# Editing an antibody against a DUF3574 protein

The target is a DUF3574 domain-containing protein from Alphaproteobacteria.

Target sequence: MRTAQLFFGQNVGGKPGVSAAEFRKFVDEELTPRFPSGLTVLEGGGQWKGDENKLIREASKVVVLVLPNGIDANLKLNAARKAYKARFNQESVLLVTQPACVDF

Starting antibody Fv, with heavy chain (HC) and light chain (LC) each numbered sequentially: VH: EVQLQQPGPVLVKPGASVRMSCKASGYTFTKFFMNWVKQSHGKSLEWIGIIYPKTGNAKYNQKFKGKATLTVDTSSSTAYMELNSLTSEDSAVYYCTRDASGDDTVDGLDYWGQGTSVTVSS VL: DVVLTQTPLSLPVNIGDQASISCKSTKSLLDADGLMKLDWYLQKPGQSPQLLIYLASNRFSGVPDRFSGSGSGTDFTLKISRVEAEDLGVYYCFQDKSTPTFGSGTKLEIK

Predicted starting complex, target first:
């Protein structure tokens, strides 16, 4: 088993642009069908130094999943990340995975 | 049976625009991304962009931003690409191809149209 | 952009030979989801490309088991255990971990 964290940036073209309603629609259409055992959405905020040493802030949603190891779960992660990038014109969706022991 | 039907060869003049179609059948059009690929110089392949028919949103290779415009008509299950301001460098075969990631069990560009040959002549 | 370098550019064979084609990437194609984001395509003379191998090692439906893909990170290989006449054409590797790019191609042809 492993945990997976998907970091979904909320800016479009460098400006806030993914609404709460739009994000919920994405979750309902693309995440829940792929991960029916459940997911947790966390509110977050990203911050970094951009060009000219300018502070950049972006709201983000972090989706936490508990997944089996194997290619089937990996293919679903791949498809969900592609769907977000296409829906909201994003360049990337950060994915972090860690091995985990899981009890229900 | 999945099929992507593209029109036959077109001849266009420099400076003009061309719009080509990719009619999909045999699957749920809105579930799968559509990619467009250019083949020039006989053998080289270049990715142009991708469109998500569910949303109509498109993403482009930086090289083709401003040159290519991708759209869809979900009622006819058809993807379109328009190329503007044509030059001889745009003479190529253009393919539409389906991204299999809409099916969670596979990946890759699993079905290809037969290609539309565009010739730009002065 | 990620550059994919294929070797050899031309591979003359006899029917029944083994064939091996290399694809090297300037950046690792392993993603955090554990997937190797490299595909192999065959373009037969006068035809569109067709998918052979996705995610480095998975044969697409209907592709004969004489085709196999392997590799990791930046180095990938397509093998054909016994070449048949219908295998002739140009082979391309492809990546979509970043802006999608194709290799320059390897032409498999009769000696």
């Amino acid at each position: 088993m492993r945990t997976a964290q998907l970091f979904f940036g909320q800016n479009v073209g460098g400006k806030p642009g993914v609404s709460a309603a739009e994000f919920r629609k994405f979750v309902d259409e693309e995440l829940t069908p792929r991960f029916p055992s459940g997911l947790t959405v966390l509110e977050g905020g990203g911050q970094w130094k951009g060009d000219e040493n300018k502070l950049i802030r972006e709201a983000s949603k972090v989706v936490v999943l508990v997944l089996p190891n194997g290619i089937d779960a990996n293919l679903k992660l791949n498809a969900a990340r592609k769907a977000y990038k296409a829906r909201f014109n994003q360049e990337s969706v950060l994915l972090v995975t860690q091995p985990a022991c899981v009890d229900f | 049976e999945v099929q992507l039907q593209q029109p036959g060869p077109v001849l266009v003049k420099p400076g003009a625009s061309v719009r080509m179609s990719c009619k999909a059948s045999g699957y749920t059009f809105t579930k799968f991304f559509m990619n467009w690929v250019k083949q020039s110089h006989g053998k080289s392949l270049e990715w142009i962009g991708i469109i998500y028919p569910k949303t109509g949103n498109a993403k482009y290779n930086q090289k083709f931003k401003g040159k290519a415009t991708l759209t869809v008509d979900t009622s006819s299950s058809t993807a379109y690409m328009e190329l503007n301001s044509l030059t001889s460098e745009d003479s190529a075969v253009y393919y539409c191809t389906r991204d299999a990631s809409g099916d969670d069990t596979v990946d890759g560009l699993d079905y290809w149209g037969q290609g539309t040959s565009v010739t730009v002549s002065s | 952009d990620v550059v994919l370098t294929q070797t050899p550019l031309s591979l003359p064979v006899n029917i029944g030979d083994q064939a091996s084609i290399s694809c090297k990437s300037t950046k690792s194609l392993l993603d955090a989801d554990g997937l190797m984001k490299l595909d192999w395509y065959l373009q037969k003379p006068g035809q569109s490309p067709q998918l052979l191998i996705y995610l480095a090692s998975n044969r697409f439906s209907g592709v004969p088991d004489r085709f196999s893909g392997s590799g990791s990170g930046t180095d990938f290989t397509l093998k054909i255990s016994r070449v048949e006449a219908e295998d002739l054409g140009v082979y391309y590797c492809f990546q979509d971990k970043s802006t999608p790019t194709f290799g320059s191609g390897t032409k498999l042809e009769i000696k």

Every structure and binding outcome here is a computer prediction, with nothing measured in the lab.

## Round 1: HC 55

The first edit is T to L at HC position 55, in CDR-H2, where the threonine rests against the target's R87.

The calculation has no real preference, so the starting design remains the running best. Leucine leans on the same arginine, and elsewhere HC K54 gains a salt bridge to target E29 while HC K59 loses its bridge to target E91. The extra hydrocarbon seems to add little.

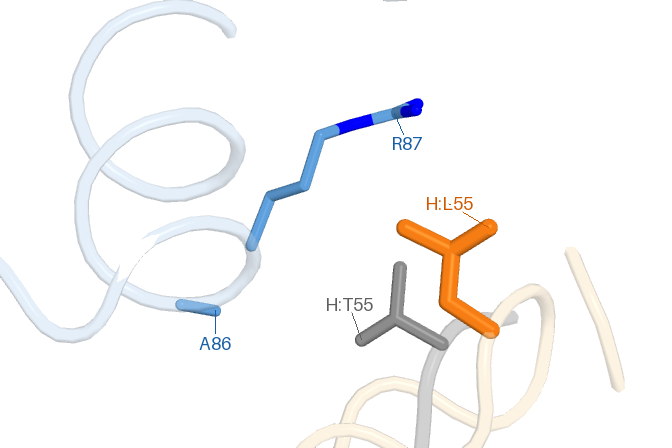
T to L at HC position 55 near target A86 and R87, with the old side chain in gray, the new one in orange and target residues in blue. Dashes in these pictures mark polar contacts in a single prediction; the text counts only contacts that most of the models share.

## Round 2: LC 31

In CDR-L1, the edit is D to E at LC position 31. The aspartate forms a salt bridge with target R81.

This comes out about even and is not kept. Glutamate preserves the bridge, although nearby LC D33 loses its own to R81. The arginine appears able to pair with an acid of either length.

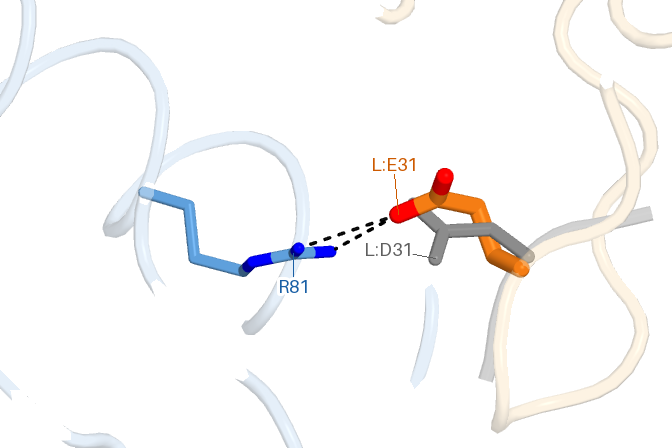
D to E at LC position 31, shown with target R81.

## Round 3: HC 106 and LC 31

Two edits come together: V to M at HC position 106, in CDR-H3, and D to E at LC position 31 again. The valine only grazes target L75, and the aspartate pairs with target R81.

The pair is favored by the calculation and becomes the running best. LC E31 holds the salt bridge, while HC M106 still just brushes L75. Since the glutamate did nothing alone, the methionine probably matters, by itself or in combination, but its contacts do not show why.

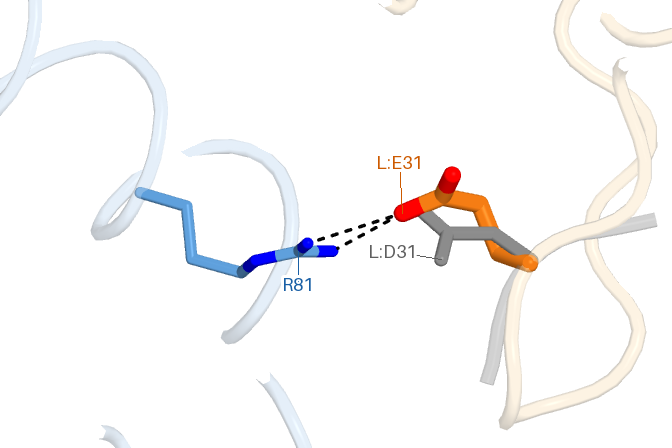
D to E at LC position 31, beside target R81.

## Round 4: HC 54 and HC 104

This round combines K to L at HC position 54 with D to E at HC position 104. In the running best, the CDR-H2 lysine has only a glancing contact with target E29. The CDR-H3 aspartate lies against target R34 and K76, forming a salt bridge with R34.

The calculation strongly disfavors the combination, and both edits are dropped. HC L54 skims target E29, E30 and R87, while HC E104 keeps the R34 bridge but leaves K76. Removing a positive charge near the target's glutamates could be costly, as could a poorer fit for the longer acid. This round cannot separate the two.

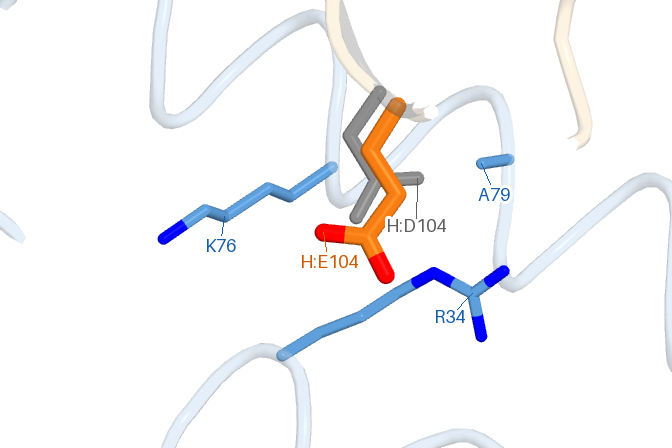
D to E at HC position 104, with target R34, K76 and A79.

## Round 5: HC 57 and LC 55

Next come N to L at HC position 57, in CDR-H2, and L to T at LC position 55, in CDR-L2. The asparagine sits against target R87, and the leucine is just within reach of target L75.

Together they are disfavored, leaving the running best unchanged. Both replacements make much the same contacts as before, so the loss has no obvious structural cause and cannot be assigned to either edit.

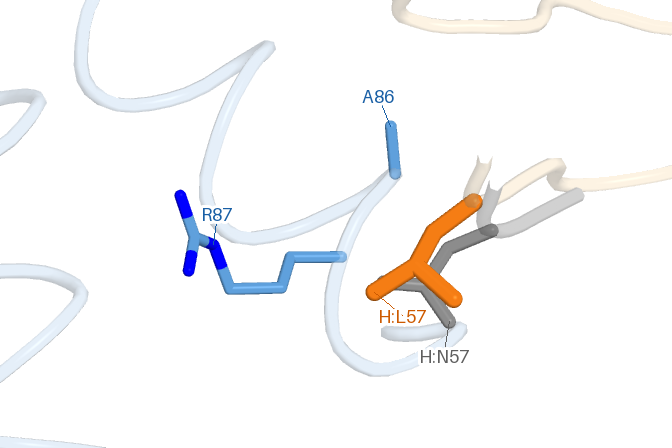
N to L at HC position 57, near target A86 and R87.

## Round 6: LC 31

The edit is E to K at LC position 31, reversing the charge of the residue paired with target R81.

It is heavily disfavored by the calculation and discarded. The lysine finds a hydrogen bond to target N78, but puts a positive charge beside R81, and HC D107 loses its salt bridge to target K82. Trading attraction for repulsion likely explains why lysine fares so much worse than either acid.

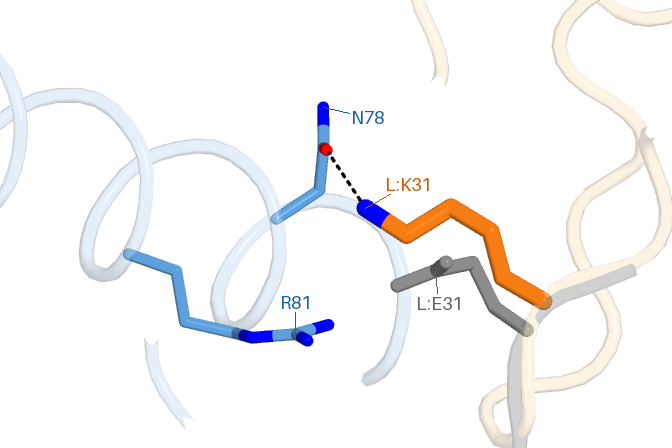
E to K at LC position 31, with target N78 and R81.

## Round 7: HC 107

Back in CDR-H3, the edit is D to S at HC position 107. This aspartate reaches two residues on one target helix, with a hydrogen bond to N78 and a salt bridge to K82.

The calculation disfavors the serine, so the aspartate stays. HC S107 loses both interactions and only brushes target L75. HC S101 picks up a hydrogen bond to K82, but a neutral hydroxyl is apparently a poor substitute for a charged partner.

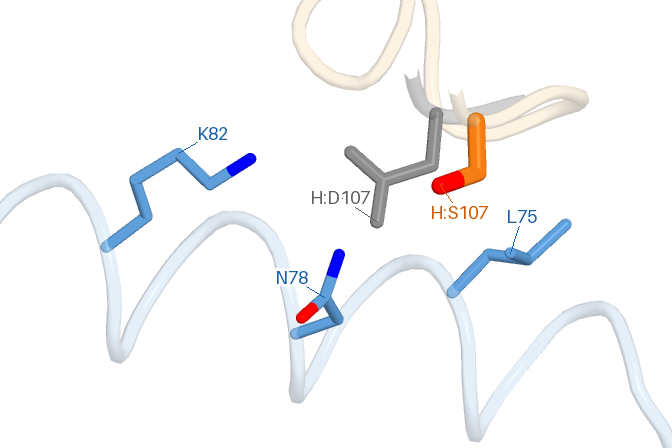
D to S at HC position 107, with target L75, N78 and K82.

## Round 8: LC 96

The light chain also forms a salt bridge with target K82, through an aspartate in CDR-L3. The edit changes that residue, D to S at LC position 96.

This design is disfavored and set aside. The serine makes no lasting contact with the target, and the other contacts hold steady. That points to the lost bridge as the cause, even though K82 still has acidic partners on the heavy chain.

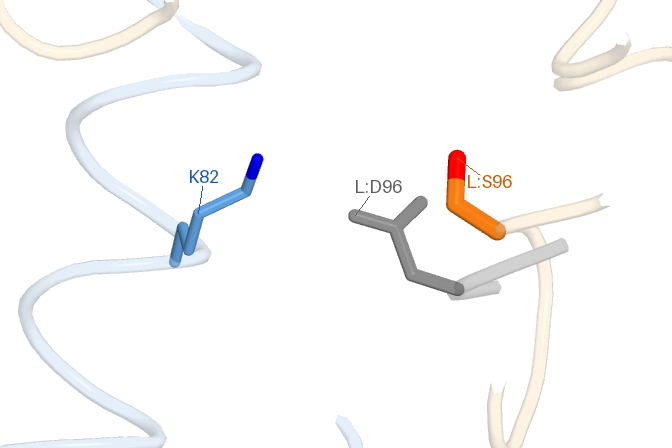
D to S at LC position 96, shown with target K82.

## Round 9: HC 59 and LC 35

The edits are K to R at HC position 59 and L to R at LC position 35. The CDR-H2 lysine lies along a target loop, touching N89 and forming a salt bridge with E91. The CDR-L1 leucine rests on target N74.

The pair is disfavored by a wide margin, and neither is kept. HC R59 leaves E91 and settles against target K85. LC R35 touches target N74 and N78, close to R81. Each arginine thus ends up near another positive charge, a plausible source of the penalty, though their shares are unknown.

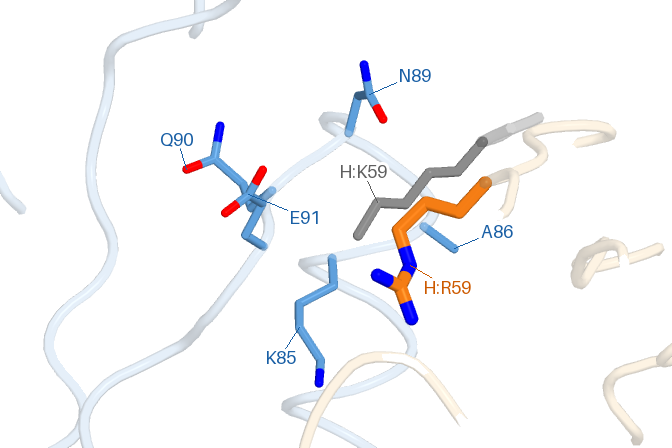
K to R at HC position 59, with target K85, A86, N89, Q90 and E91.

## Round 10: HC 55

The edit is T to A at HC position 55. In the running best, this threonine makes only faint contact with target R87.

Alanine is favored by the calculation and joins the running best. Despite being smaller, it packs against R87. HC N57 regains a hydrogen bond to the R87 backbone, HC Y52 reaches target A83, and HC S101 bonds to target K82. A small side chain may let CDR-H2 settle against the helix, which would also fit the lack of benefit from leucine.

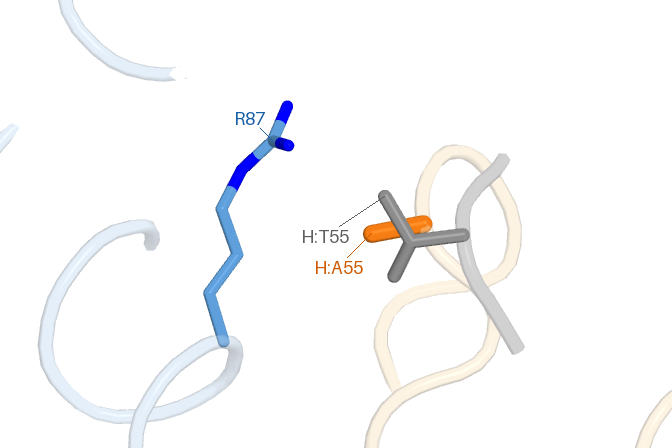
T to A at HC position 55, beside target R87.

## Round 11: HC 99

In CDR-H3, the edit is D to M at HC position 99. The aspartate both packs against target K82 and forms a salt bridge with it.

The calculation strongly disfavors methionine, and it is dropped. HC M99 still touches the lysine but cannot balance its charge, and several CDR-H2 contacts slip as well. Packing alone seems insufficient around K82.

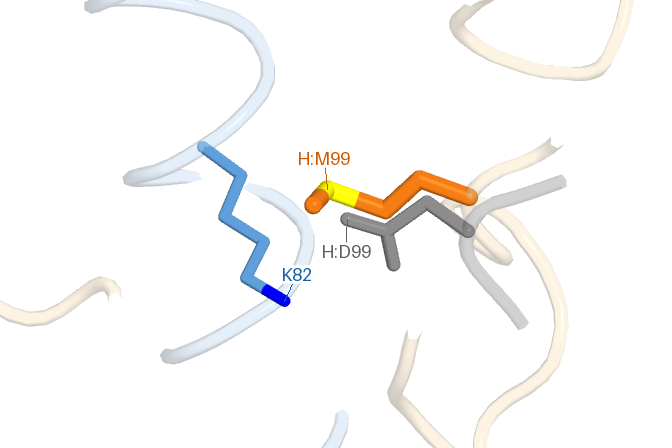
D to M at HC position 99, shown with target K82.

## Round 12: HC 54

This edit is K to I at HC position 54. The lysine now forms a salt bridge with target E30 and a hydrogen bond to the backbone of E29, although it also sits near the positive R87.

Isoleucine is sharply disfavored, so the lysine remains. HC I54 makes only marginal contact with E30 and R87. The lysine's attraction to this acidic patch probably outweighs any repulsion from the arginine. Losing that charge may also account for much of the drop in round 4.

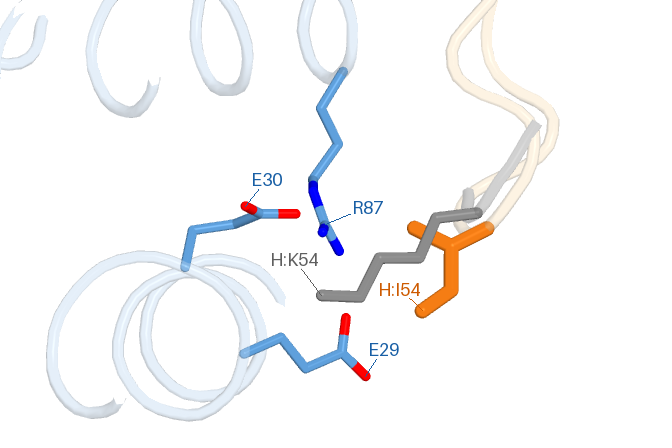
K to I at HC position 54, with target E29, E30 and R87.

## Round 13: HC 57

The edit is N to I at HC position 57, where the asparagine lies against target R87 and hydrogen bonds to its backbone.

The change is disfavored by the calculation and not carried forward. Isoleucine keeps the packing without the hydrogen bond, and HC K59 loses some packing against target Q90 and E91. With leucine also part of a losing pair, this site may be better suited to polar side chains.

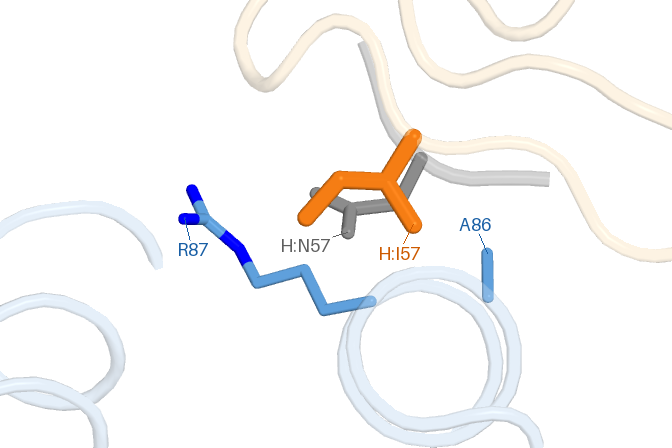
N to I at HC position 57, near target A86 and R87.

## Round 14: HC 57 and HC 59

Two CDR-H2 residues change: N to S at HC position 57 and K to S at HC position 59. The asparagine touches target R87 and bonds to its backbone. The lysine runs along target N89, Q90 and E91, with a salt bridge to E91.

The calculation is about indifferent, and the running best stands. HC S57 still touches R87, while HC S59 rests on N89 and hydrogen bonds to it. Neither the R87 backbone bond nor the E91 bridge looks essential when small polar residues take over, although one edit could be offsetting the other.

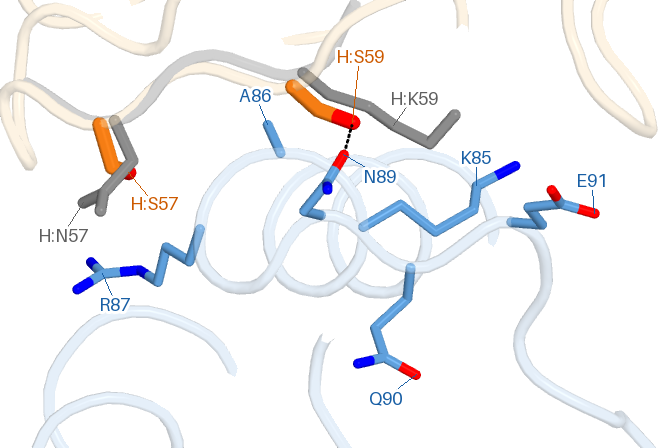
N to S at HC position 57 and K to S at HC position 59, with target K85, A86, R87, N89, Q90 and E91.

## Round 15: LC 31

The edit is E to D at LC position 31, restoring the starting residue where glutamate now pairs with target R81.

Neither version is favored over the other, so glutamate stays. Aspartate makes the same salt bridge, and LC D33 also pairs with R81. Charge seems to matter here far more than length, which strengthens the case that HC M106 drove the gain in round 3.

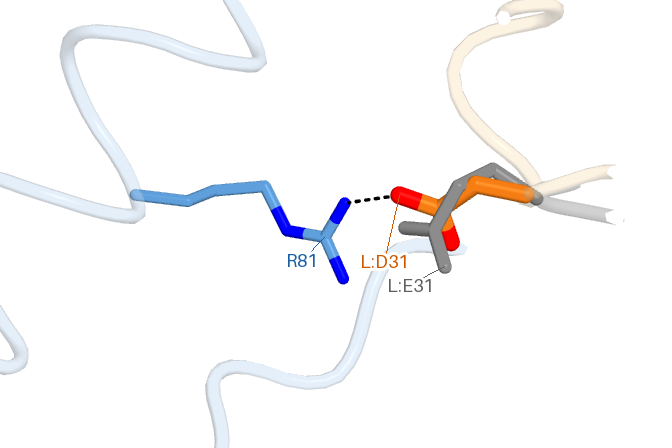
E to D at LC position 31, beside target R81.

## Round 16: HC 52

In CDR-H2, the edit is Y to V at HC position 52. The tyrosine hydrogen bonds to target E30 and packs against E30, A83 and R87.

The result is roughly a tie, and the tyrosine is retained. Valine gives up the hydrogen bond and rests on target A86 and R87, while HC K54 packs against E29 and HC K59 against A86. These rearrangements may make up for the missing ring.

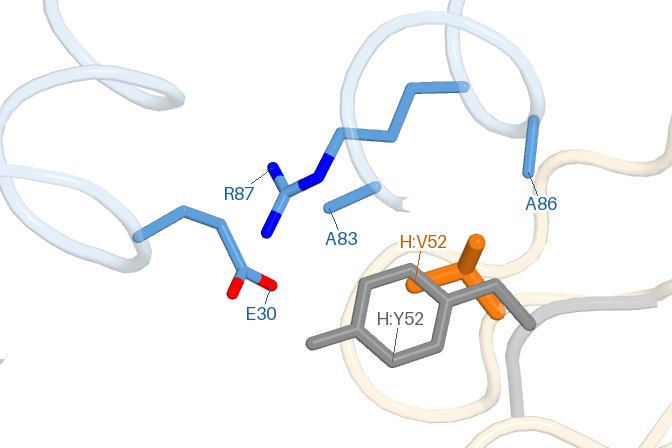
Y to V at HC position 52, with target E30, A83, A86 and R87.

## Round 17: HC 33

The edit is F to L at HC position 33, in CDR-H1. The phenylalanine lies against target K82 and A83.

The calculation favors leucine, giving a new running best. HC L33 keeps the K82 contact and shifts from A83 to A86, which HC I50 and Y52 now touch too. The smaller side chain may let these hydrophobic residues close around the alanine, outweighing the backbone hydrogen bonds that HC K54 and N57 lose.

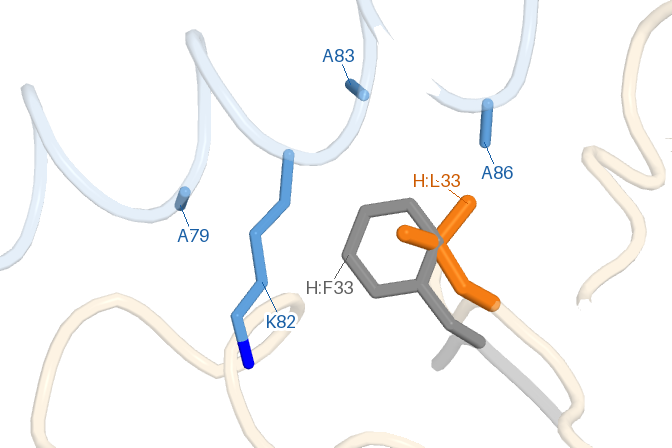
F to L at HC position 33, with target A79, K82, A83 and A86.

## Round 18: HC 57

The edit is N to Q at HC position 57. At this point the asparagine simply rests against target R87.

Glutamine is neither favored nor disfavored, and the running best is unchanged. The longer amide makes the same contact, consistent with a site that accepts polar residues of different sizes.

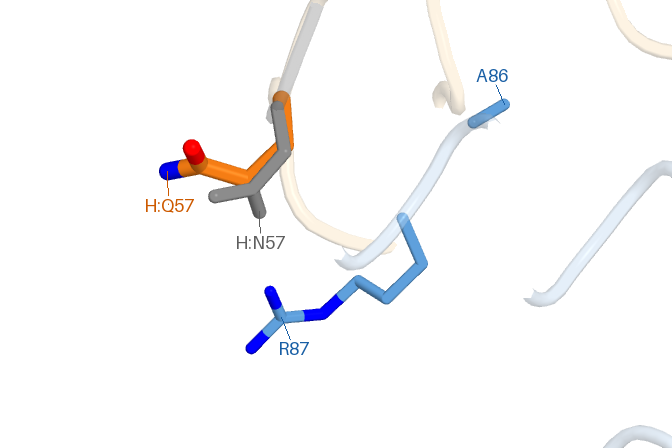
N to Q at HC position 57, near target A86 and R87.

## The final design and what the target wants

The best design comes from round 17 and is strongly favored over the start, with a confidently predicted interface. It carries F to L at HC position 33, T to A at HC position 55, V to M at HC position 106 and D to E at LC position 31.

Final sequences: VH: EVQLQQPGPVLVKPGASVRMSCKASGYTFTKFLMNWVKQSHGKSLEWIGIIYPKAGNAKYNQKFKGKATLTVDTSSSTAYMELNSLTSEDSAVYYCTRDASGDDTMDGLDYWGQGTSVTVSS VL: DVVLTQTPLSLPVNIGDQASISCKSTKSLLEADGLMKLDWYLQKPGQSPQLLIYLASNRFSGVPDRFSGSGSGTDFTLKISRVEAEDLGVYYCFQDKSTPTFGSGTKLEIK

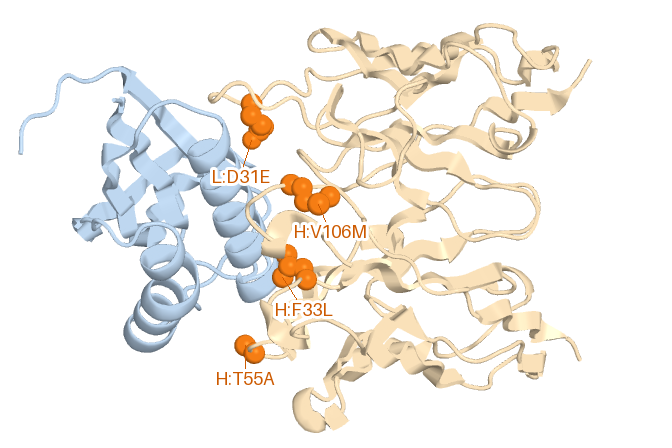
The final complex, with the target in pale blue, the binder in pale orange and side chains that differ from the start as orange spheres.

Above all, the predictions favor acids facing the target's positively charged helix. HC D99, HC D107 and LC D96 surround target K82, and a neutral replacement at any of them weakens predicted binding. Target R81 takes either D or E at LC position 31. HC D104 pairs with target R34, though its importance is not tested alone. Opposite target E29 and E30 the need is reversed, and lysine is preferred at HC position 54.

Near target A86 and R87, the predictions favor compact packing, with leucine at HC position 33 and alanine at HC position 55. HC position 57 appears to suit polar residues, while HC position 52 tolerates valine as well as tyrosine. Methionine at HC position 106 also appears helpful, for reasons its contacts leave open.

The predictions argue against placing a positive charge beside target R81, or replacing HC D99 or K54 with a hydrophobic residue. Arginines at HC position 59 and LC position 35 are also best avoided, at least together.